Side-chain swaps in a minibinder against NADPH-dependent 7-cyano-7-deazaguanine reductase from Actinomycetota

Target sequence: MSESTPGTITALGREVRGPMDHLEWFPAPEHCTRVRFSSDELSSVCPITGQPDHSSVVIEYEPGQRCIESKSLKLYLWSFRDRPVFAEALAAEIAAEVNRTVEPRGVKVVVTQHVRGGIVTEATAEL

Starting binder sequence: SNLSEKAREFFIAMFETSTERLLKQGYSKEEVKKILEVVAKMLLEGAKKQEMIDAGLLPDDSEEEQKEILFEAIEEALEEVVKKNQ

Folding the sequences together gives this model.
């Protein structure tokens, strides 16, 4: 049934990375004072209707000692795909995880939920 | 109100997933509560409030009751997740 009979598929030496529930970091370069990421591929599920929500996200922070590792960011954002969650909660959760992971001097996350019923929602979280 | 029990269950379930992730990441119960209370305030200040009223999840005539429903659901979600993690 499943291709992923664990020992056999792993023994063939190919691993498929799935979504991650956290971010990873690397040491911040000395003169890196501001980092901004944007993505137009943030998907989740509307808690009220159960239908897909499609959003974009902008993450901007001032590094202290750490910077976000970008492959982990891609997989972290992917982790929301099947989650019933409002854009407002997404913004807050992402800002909290950035804050925990890289301990920045400040972080701002803006989630822009694409048009639904004639309305665009933009939710901002700052820490 | 009879409305508040349905809303309570909906919001508890919704806040549980955020609570699980934040606690696993090392935030304290008090920190998670504050984060989710900000989320609740944003929900009530935006277009989602009317959507929740139309869906029968919030009363349409009392901002105090609306806030109480969300904040109580946050507290209950916190307690439920803490129990699971013990």
């Amino acid at each position: 049934m499943s291709e992923s009979t664990p020992g056999t598929i792993t023994a063939l030496g190919r691993e498929v990375r799935g979504p991650m529930d956290h971010l990873e970091w690397f040491p911040a370069p000395e003169h890196c004072t501001r980092v901004r990421f944007s993505s137009d591929e943030l998907s989740s599920v509307c808690p009220i209707t159960g239908q897909p929500d499609h959003s974009s996200v902008v993450i901007e922070y001032e590094p202290g000692q750490r910077c976000i590792e970008s492959k982990s960011l891609k997989l972290y954002l992917w982790s929301f795909r099947d989650r019933p969650v409002f854009a407002e909660a997404l913004a807050a959760e992402i800002a909290a995880e950035v804050n925990r992971t890289v301990e920045p001097r400040g972080v701002k996350v803006v989630v822009t939920q694409h048009v639904r019923g004639g309305i665009v929602t933009e939710a901002t979280a700052e820490l | 109100s009879n409305l508040s029990e349905k809303a309570r269950e909906f919001f508890i379930a919704m806040f549980e997933t955020s609570t699980e992730r934040l606690l696993k990441q090392g935030y304290s119960k008090e920190e998670v509560k504050k984060i989710l209370e900000v989320v609740a305030k944003m929900l009530l200040e935006g277009a989602k409030k009317q959507e929740m009223i139309d869906a029968g999840l919030l009363p349409d005539d009392s901002e105090e009751e609306q806030k109480e429903i969300l904040f109580e659901a946050i507290e209950e979600a916190l307690e439920e997740v803490v129990k699971k993690n013990q």

Nothing here was measured: all structures and effects on binding are computed predictions.

Trial 1. The V39L variant was predicted to bind far worse than the reference, meaning the best design so far, here the starting binder. Val39, in the binder's second helix, had rested against target Glu88 and Ala89. With leucine, no reliable complex emerged, suggesting little room for a longer side chain.

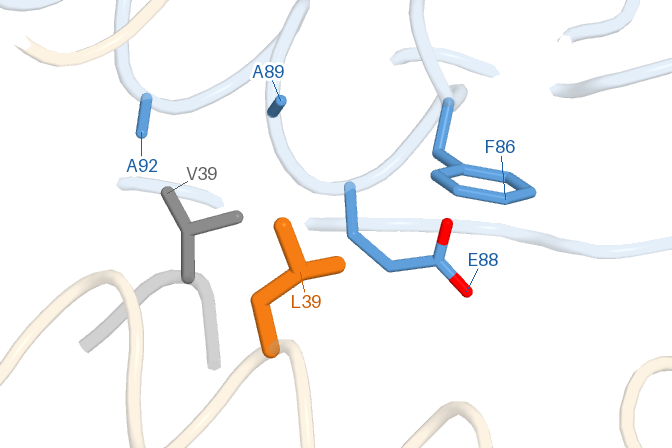
V39L near target Phe86, Glu88, Ala89 and Ala92, with the old side chain gray, the new one orange and target residues blue. The close-ups each come from a single predicted structure, whose polar contacts are dashed; the discussion ignores those that don't recur across predictions.

Trial 2. T17Q weakened predicted binding. Thr17, in the binder's first helix, had hydrogen-bonded to target Arg83, whereas the longer glutamine only grazed target Pro84. Binder Ser18 also lost its bonds to target Arg83 and Glu93, so the swap may have unsettled this polar patch.

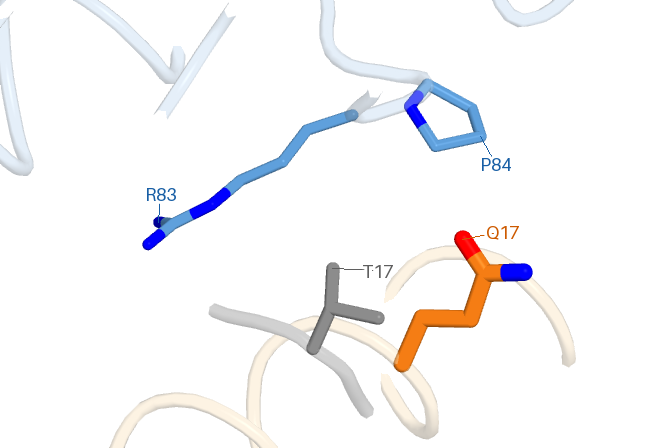
T17Q near target Arg83 and Pro84.

Trial 3. With V39F, computed binding worsened sharply. Replacing the binder's compact valine with an aromatic ring left no dependable binding arrangement. As with leucine, crowding against target Glu88 and Ala89 was the likely cause.

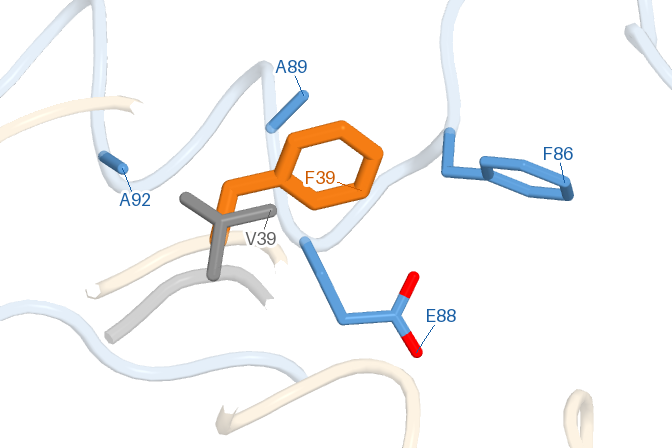
V39F near target Phe86, Glu88, Ala89 and Ala92.

Trial 4. In predicted binding, the S18E/V38F/E51V variant was severely impaired. Binder Phe38 gained packing on target Ala92 and Ala125, and Val51, in the third helix, on target Ile48. However, binder Glu18 gave up serine's hydrogen bonds and put a negative charge beside target Glu93. Repulsion may have outweighed the packing, though the swaps were not separated.

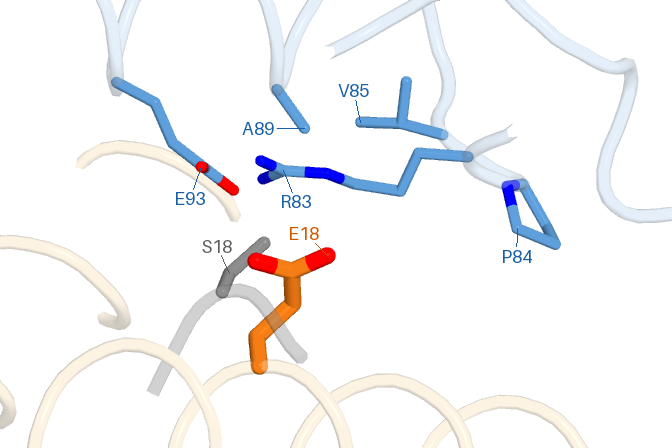
S18E near target Arg83, Pro84, Val85, Ala89 and Glu93.

Trial 5. R21G was predicted to roughly preserve affinity, and the reference stayed. Binder Arg21 had hydrogen-bonded to target Ser79, lain against Phe80 and formed a salt bridge with Glu93, while glycine made no lasting contact. Arginine had also sat near the positive target Arg83, which perhaps offset its benefits.

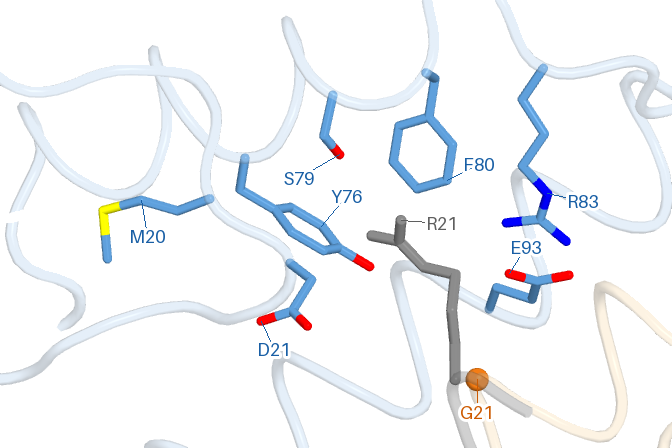
R21G near target Met20, Asp21, Tyr76, Ser79, Phe80, Arg83 and Glu93.

Trial 6. The L57D variant was expected to bind far worse. Leu57, in a binder loop, had only brushed target Ile48, yet aspartate left the complex uncertain. A charge may be unwelcome beside that hydrophobic residue, but so slight a contact did not explain so large a loss.

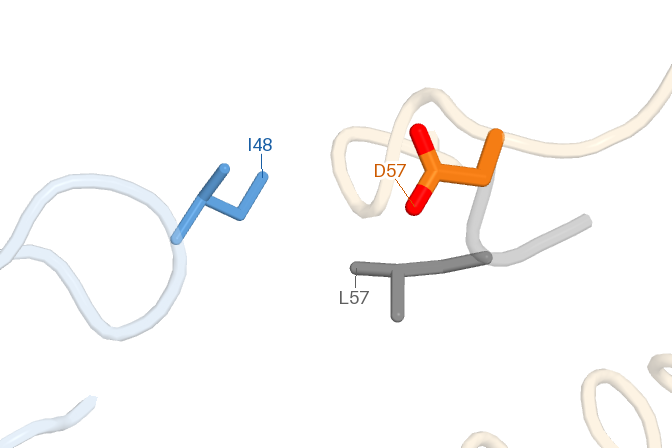
L57D near target Ile48, with the variant laid onto the earlier design's pose.

Trial 7. E51W weakened modelled binding. Binder Glu51 had hardly reached target Ile48, while tryptophan lay against both Ile48 and Phe86. Elsewhere, binder Thr17, Lys24 and Gln25 lost polar links to target Arg83, Asp21 and Glu97, respectively. The large ring may have won its contacts by shifting the binder.

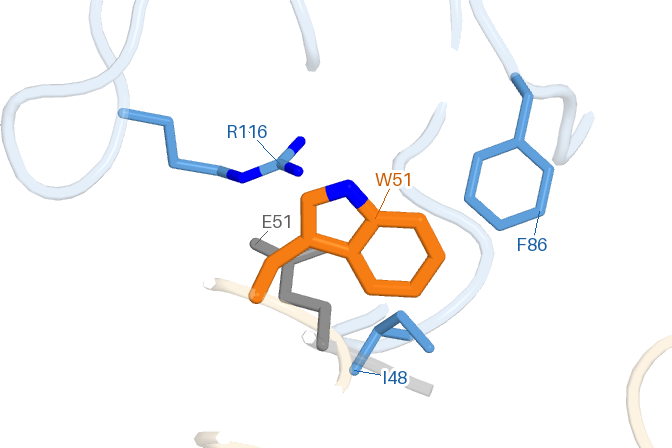
E51W near target Ile48, Phe86 and Arg116.

Trial 8. With R21W, predicted binding worsened. Tryptophan leaned on target Asp21, Ser79 and Arg83 without arginine's hydrogen bond or salt bridge, and binder Gln25 lost hold of target Glu97. Since glycine had been tolerated, bulk in a polar setting seemed a likelier problem than the missing arginine.

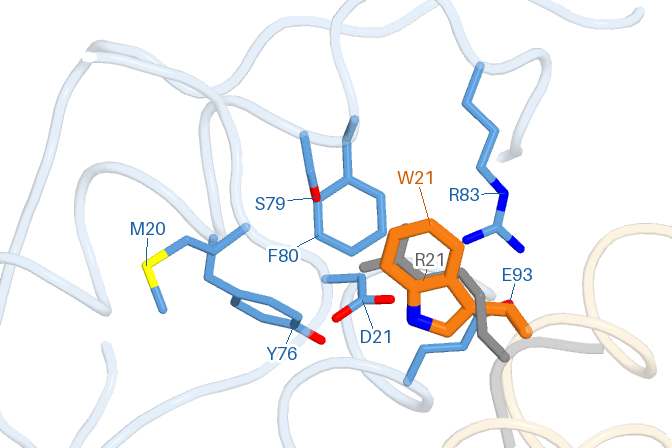
R21W near target Met20, Asp21, Tyr76, Ser79, Phe80, Arg83 and Glu93.

Trial 9. In computed binding, the Y27M variant was improved, and it became the reference. Tyr27, in the loop after the binder's first helix, had packed against target Ala96 and hydrogen-bonded to its backbone, whereas methionine scarcely met it. Binder Thr17 traded its bond to target Arg83 for packing, and binder Leu22 settled on target Glu93. These contacts did not clearly explain the gain.

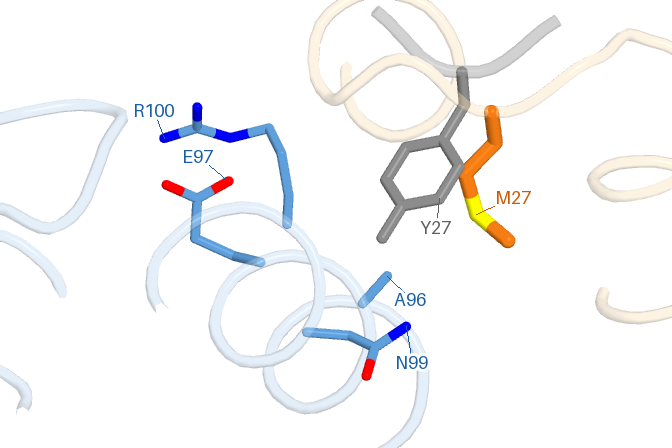
Y27M near target Ala96, Glu97, Asn99 and Arg100.

Trial 10. S18A/I35F/K48Y was predicted to lower affinity greatly, and gave no trustworthy complex. It removed binder Ser18's hydrogen bond to target Glu93 and enlarged binder Ile35, which had skimmed target Ala92. It also replaced third-helix Lys48, which had touched target Phe86, paired with Glu88 and hydrogen-bonded to Gln113. Any of these could have contributed.

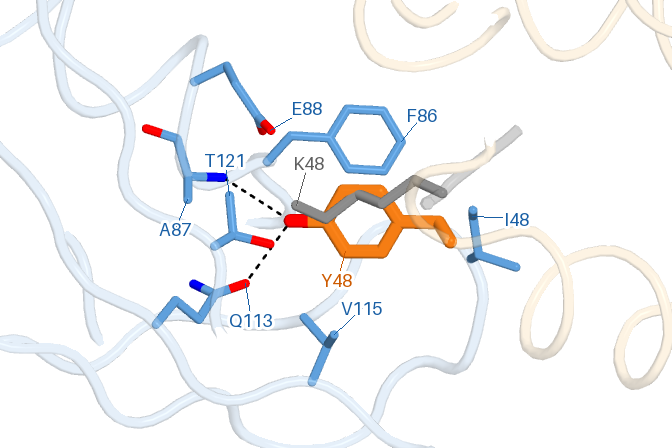
K48Y near target Ile48, Phe86, Ala87, Glu88, Gln113, Val115 and Thr121.

Trial 11. The M27Y/V38L/V39T variant was predicted to bind better and became the reference. The binder's restored Tyr27 lay against target Ala96 and Arg100, hydrogen-bonding to Glu97, Arg100 and the nearby backbone. Binder Leu38 reached target Ala92, where valine had made no steady contact. Binder Thr39, similar in size to valine, kept target Ala89 but released Glu88. The gain belonged to the set, as no swap was isolated.

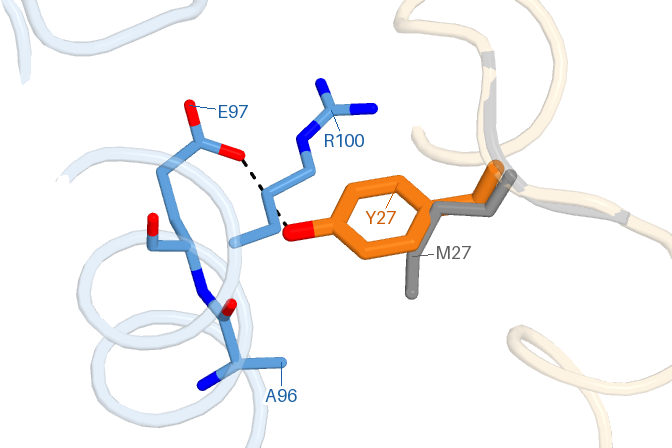
M27Y near target Ala96, Glu97 and Arg100, with the old binder laid onto the new pose.

Trial 12. M52L improved predicted binding and was carried into the reference. Met52, in the binder's third helix, had by now only glanced off target Ile48 and Phe86, while leucine packed against Ile48. The branched, less flexible side chain probably fitted this hydrophobic loop residue more snugly.

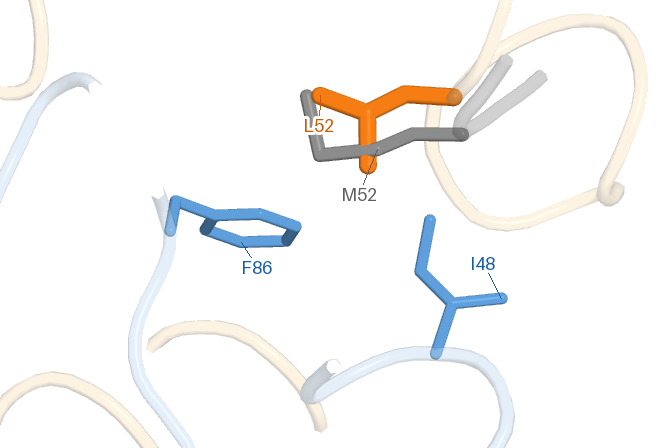
M52L near target Ile48 and Phe86.

Trial 13. With F10G/Y27L/M42Q, computed binding deteriorated badly, and no credible complex formed. The binder lost Phe10's ring against target Pro47 and Phe86, along with Tyr27's hydrogen bonds. Polar glutamine also replaced binder Met42, which had spanned target Glu88 and the strand from Ala123 to Ala125. With several contact regions altered, the loss could not be assigned.

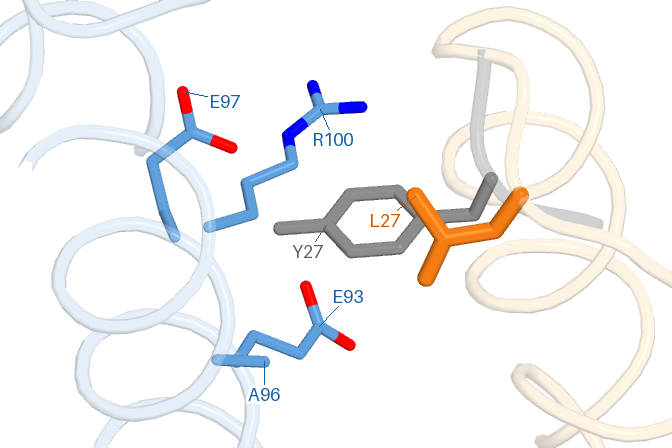
Y27L near target Glu93, Ala96, Glu97 and Arg100, with the variant laid onto the earlier design's pose.

Trial 14. In modelled binding, the K48Y variant was heavily impaired. Binder Lys48 had lain against target Phe86 and Glu88. Tyrosine kept those contacts, added target Ile48 and hydrogen-bonded to Gln113 and the Ala87 backbone. However, binder Arg21 left target Ser79 and Phe80, and binder Ile35 left target Ala92. The ring may have displaced the binder, and it also removed a positive charge near target Glu88.

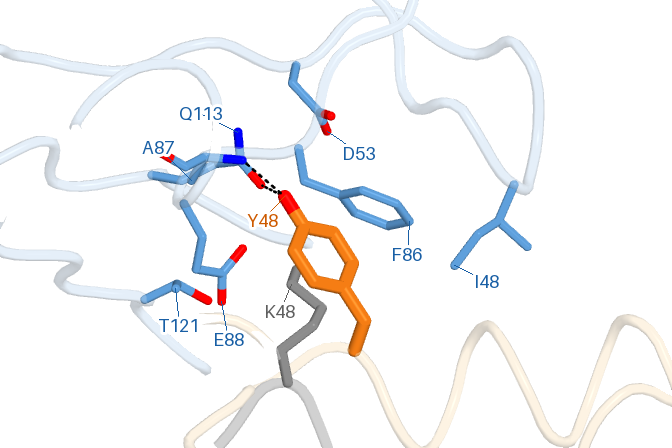
K48Y near target Ile48, Asp53, Phe86, Ala87, Glu88, Gln113 and Thr121.

Trial 15. R21E/E51M/A55P was expected to lower affinity steeply. Binder Glu21 kept only target Arg83, giving up arginine's contacts with Ser79 and Phe80. Binder Met51 added target Phe86 to its contact with Ile48, and Pro55 also pressed on target Ile48. Proline may have distorted the binder's backbone, but no single swap could be blamed.

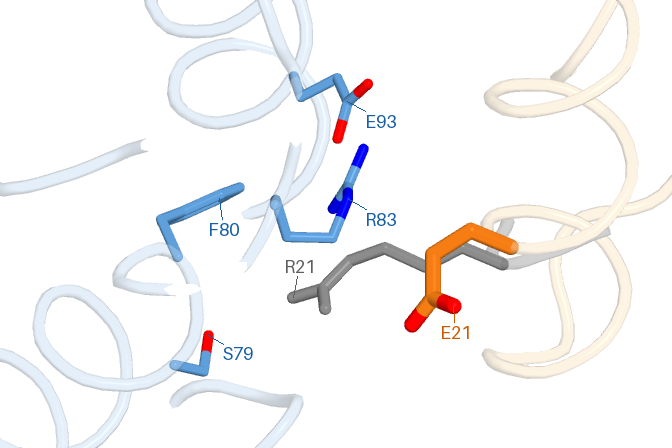
R21E near target Ser79, Phe80, Arg83 and Glu93.

Trial 16. The S18P/T39V/K48R variant was predicted to bind worse. Binder Arg48 gained a salt bridge to target Glu88 and a hydrogen bond to Gln113, and binder Val39 regained contact with target Glu88. Binder Pro18 touched target Glu93 but lost serine's bond to Arg83. That loss, or a proline straining the first helix, may have outweighed the additions.

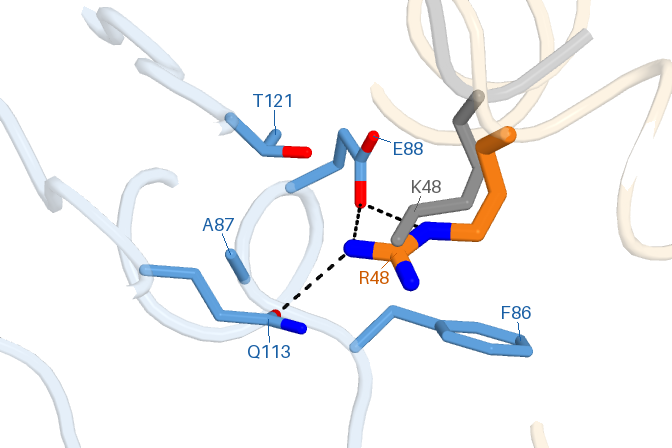
K48R near target Phe86, Ala87, Glu88, Gln113 and Thr121.

Trial 17. Y27K greatly weakened computed binding. Lysine kept target Ala96 and formed a salt bridge with Glu97, but lost tyrosine's hydrogen bonds and placed a positive charge near target Arg100. Binder Met42 also slipped off target Ala123 and Thr124. Since neutral methionine had done well in an earlier design, repulsion was a plausible cause.

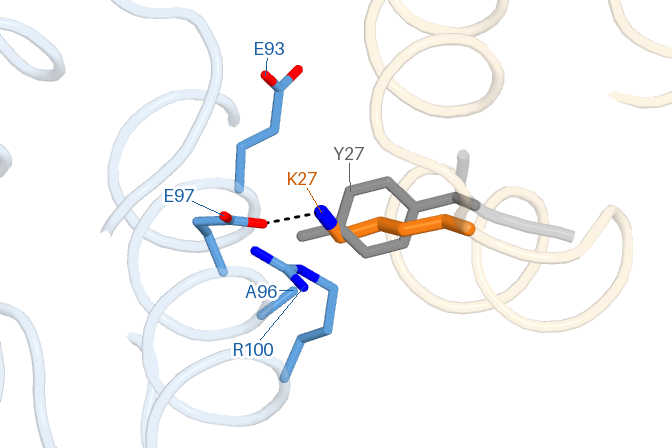
Y27K near target Glu93, Ala96, Glu97 and Arg100.

Trial 18. With R21M/T39E/M42D, predicted binding fell sharply. Binder Met21 retained only target Arg83, and Glu39 brought a negative charge close to target Glu93. The shorter binder Asp42 kept target Glu88 but lost methionine's reach to the strand. Adding acids to an already acidic surface probably hurt, though neither was tested alone.

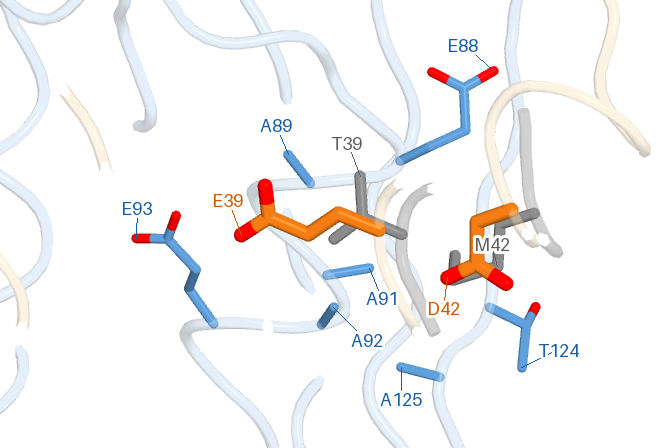
M42D and T39E near target Glu88, Ala89, Ala91, Ala92, Glu93, Thr124 and Ala125.

Trial 19. In expected binding, the S18N variant was strongly impaired. Binder Ser18 had hydrogen-bonded to target Arg83, whereas asparagine only skimmed target Ala89 and Glu93. Binder Arg21 also swung from target Ser79 and Phe80 to Glu93. Polarity alone seemed insufficient here without serine's small hydroxyl side chain.

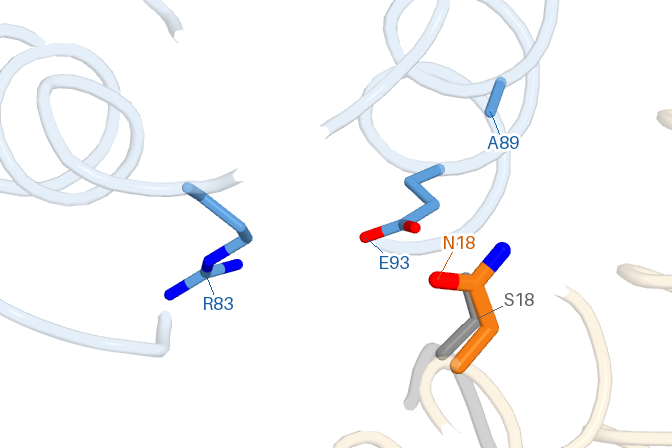
S18N near target Arg83, Ala89 and Glu93.

The best design was the reference from trial 12, which differed from the start by V38L/V39T/M52L. It had a confidently modelled interface and was predicted to bind far better than the starting binder.

Final binder sequence: SNLSEKAREFFIAMFETSTERLLKQGYSKEEVKKILELTAKMLLEGAKKQELIDAGLLPDDSEEEQKEILFEAIEEALEEVVKKNQ

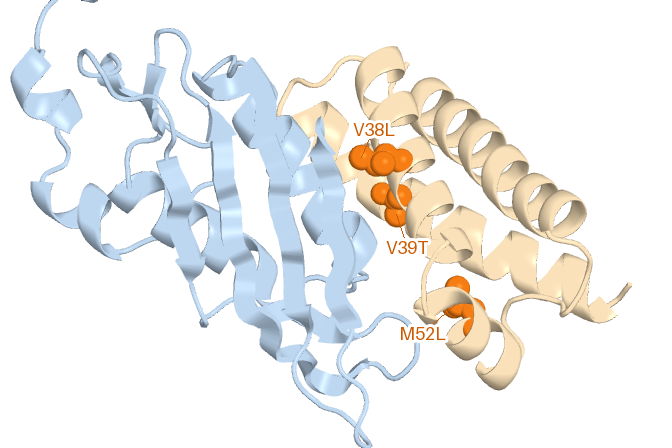
The whole final complex, with the target pale blue, the binder pale orange and side chains that differ from the start as orange spheres.

The predictions favored moderate hydrophobic packing around target Pro47, Ile48 and Phe86. Binder Phe10, Met14, Leu43, Leu52 and Leu57 supplied it, with Leu52 a gain demonstrated on its own. Aromatic rings at binder positions 48 and 51 added contacts but lowered predicted affinity, so lysine and glutamate remained there. Aspartate at 57 was also disfavored.

Along the target helix from Glu88 to Ala96, the predictions favored a small, branched residue at binder position 39, threonine or valine, over leucine or phenylalanine. In the best design, binder Ile35 and Leu38 covered target Ala92 and binder Met42 reached the neighboring strand, though their individual contributions were not established.

At the polar contacts, the predictions favored the binder's short hydroxyl residues, Thr17 and Ser18, near target Arg83, and an uncharged residue at binder position 27, where tyrosine could hydrogen-bond to target Glu97 and Arg100. Binder position 21 tolerated glycine but not tryptophan. Lysine beside target Arg100 was disfavored, as were combinations that put acids beside target Glu93 or introduced proline. Throughout, extra contacts at one position were a poor guide to predicted binding when others were lost elsewhere.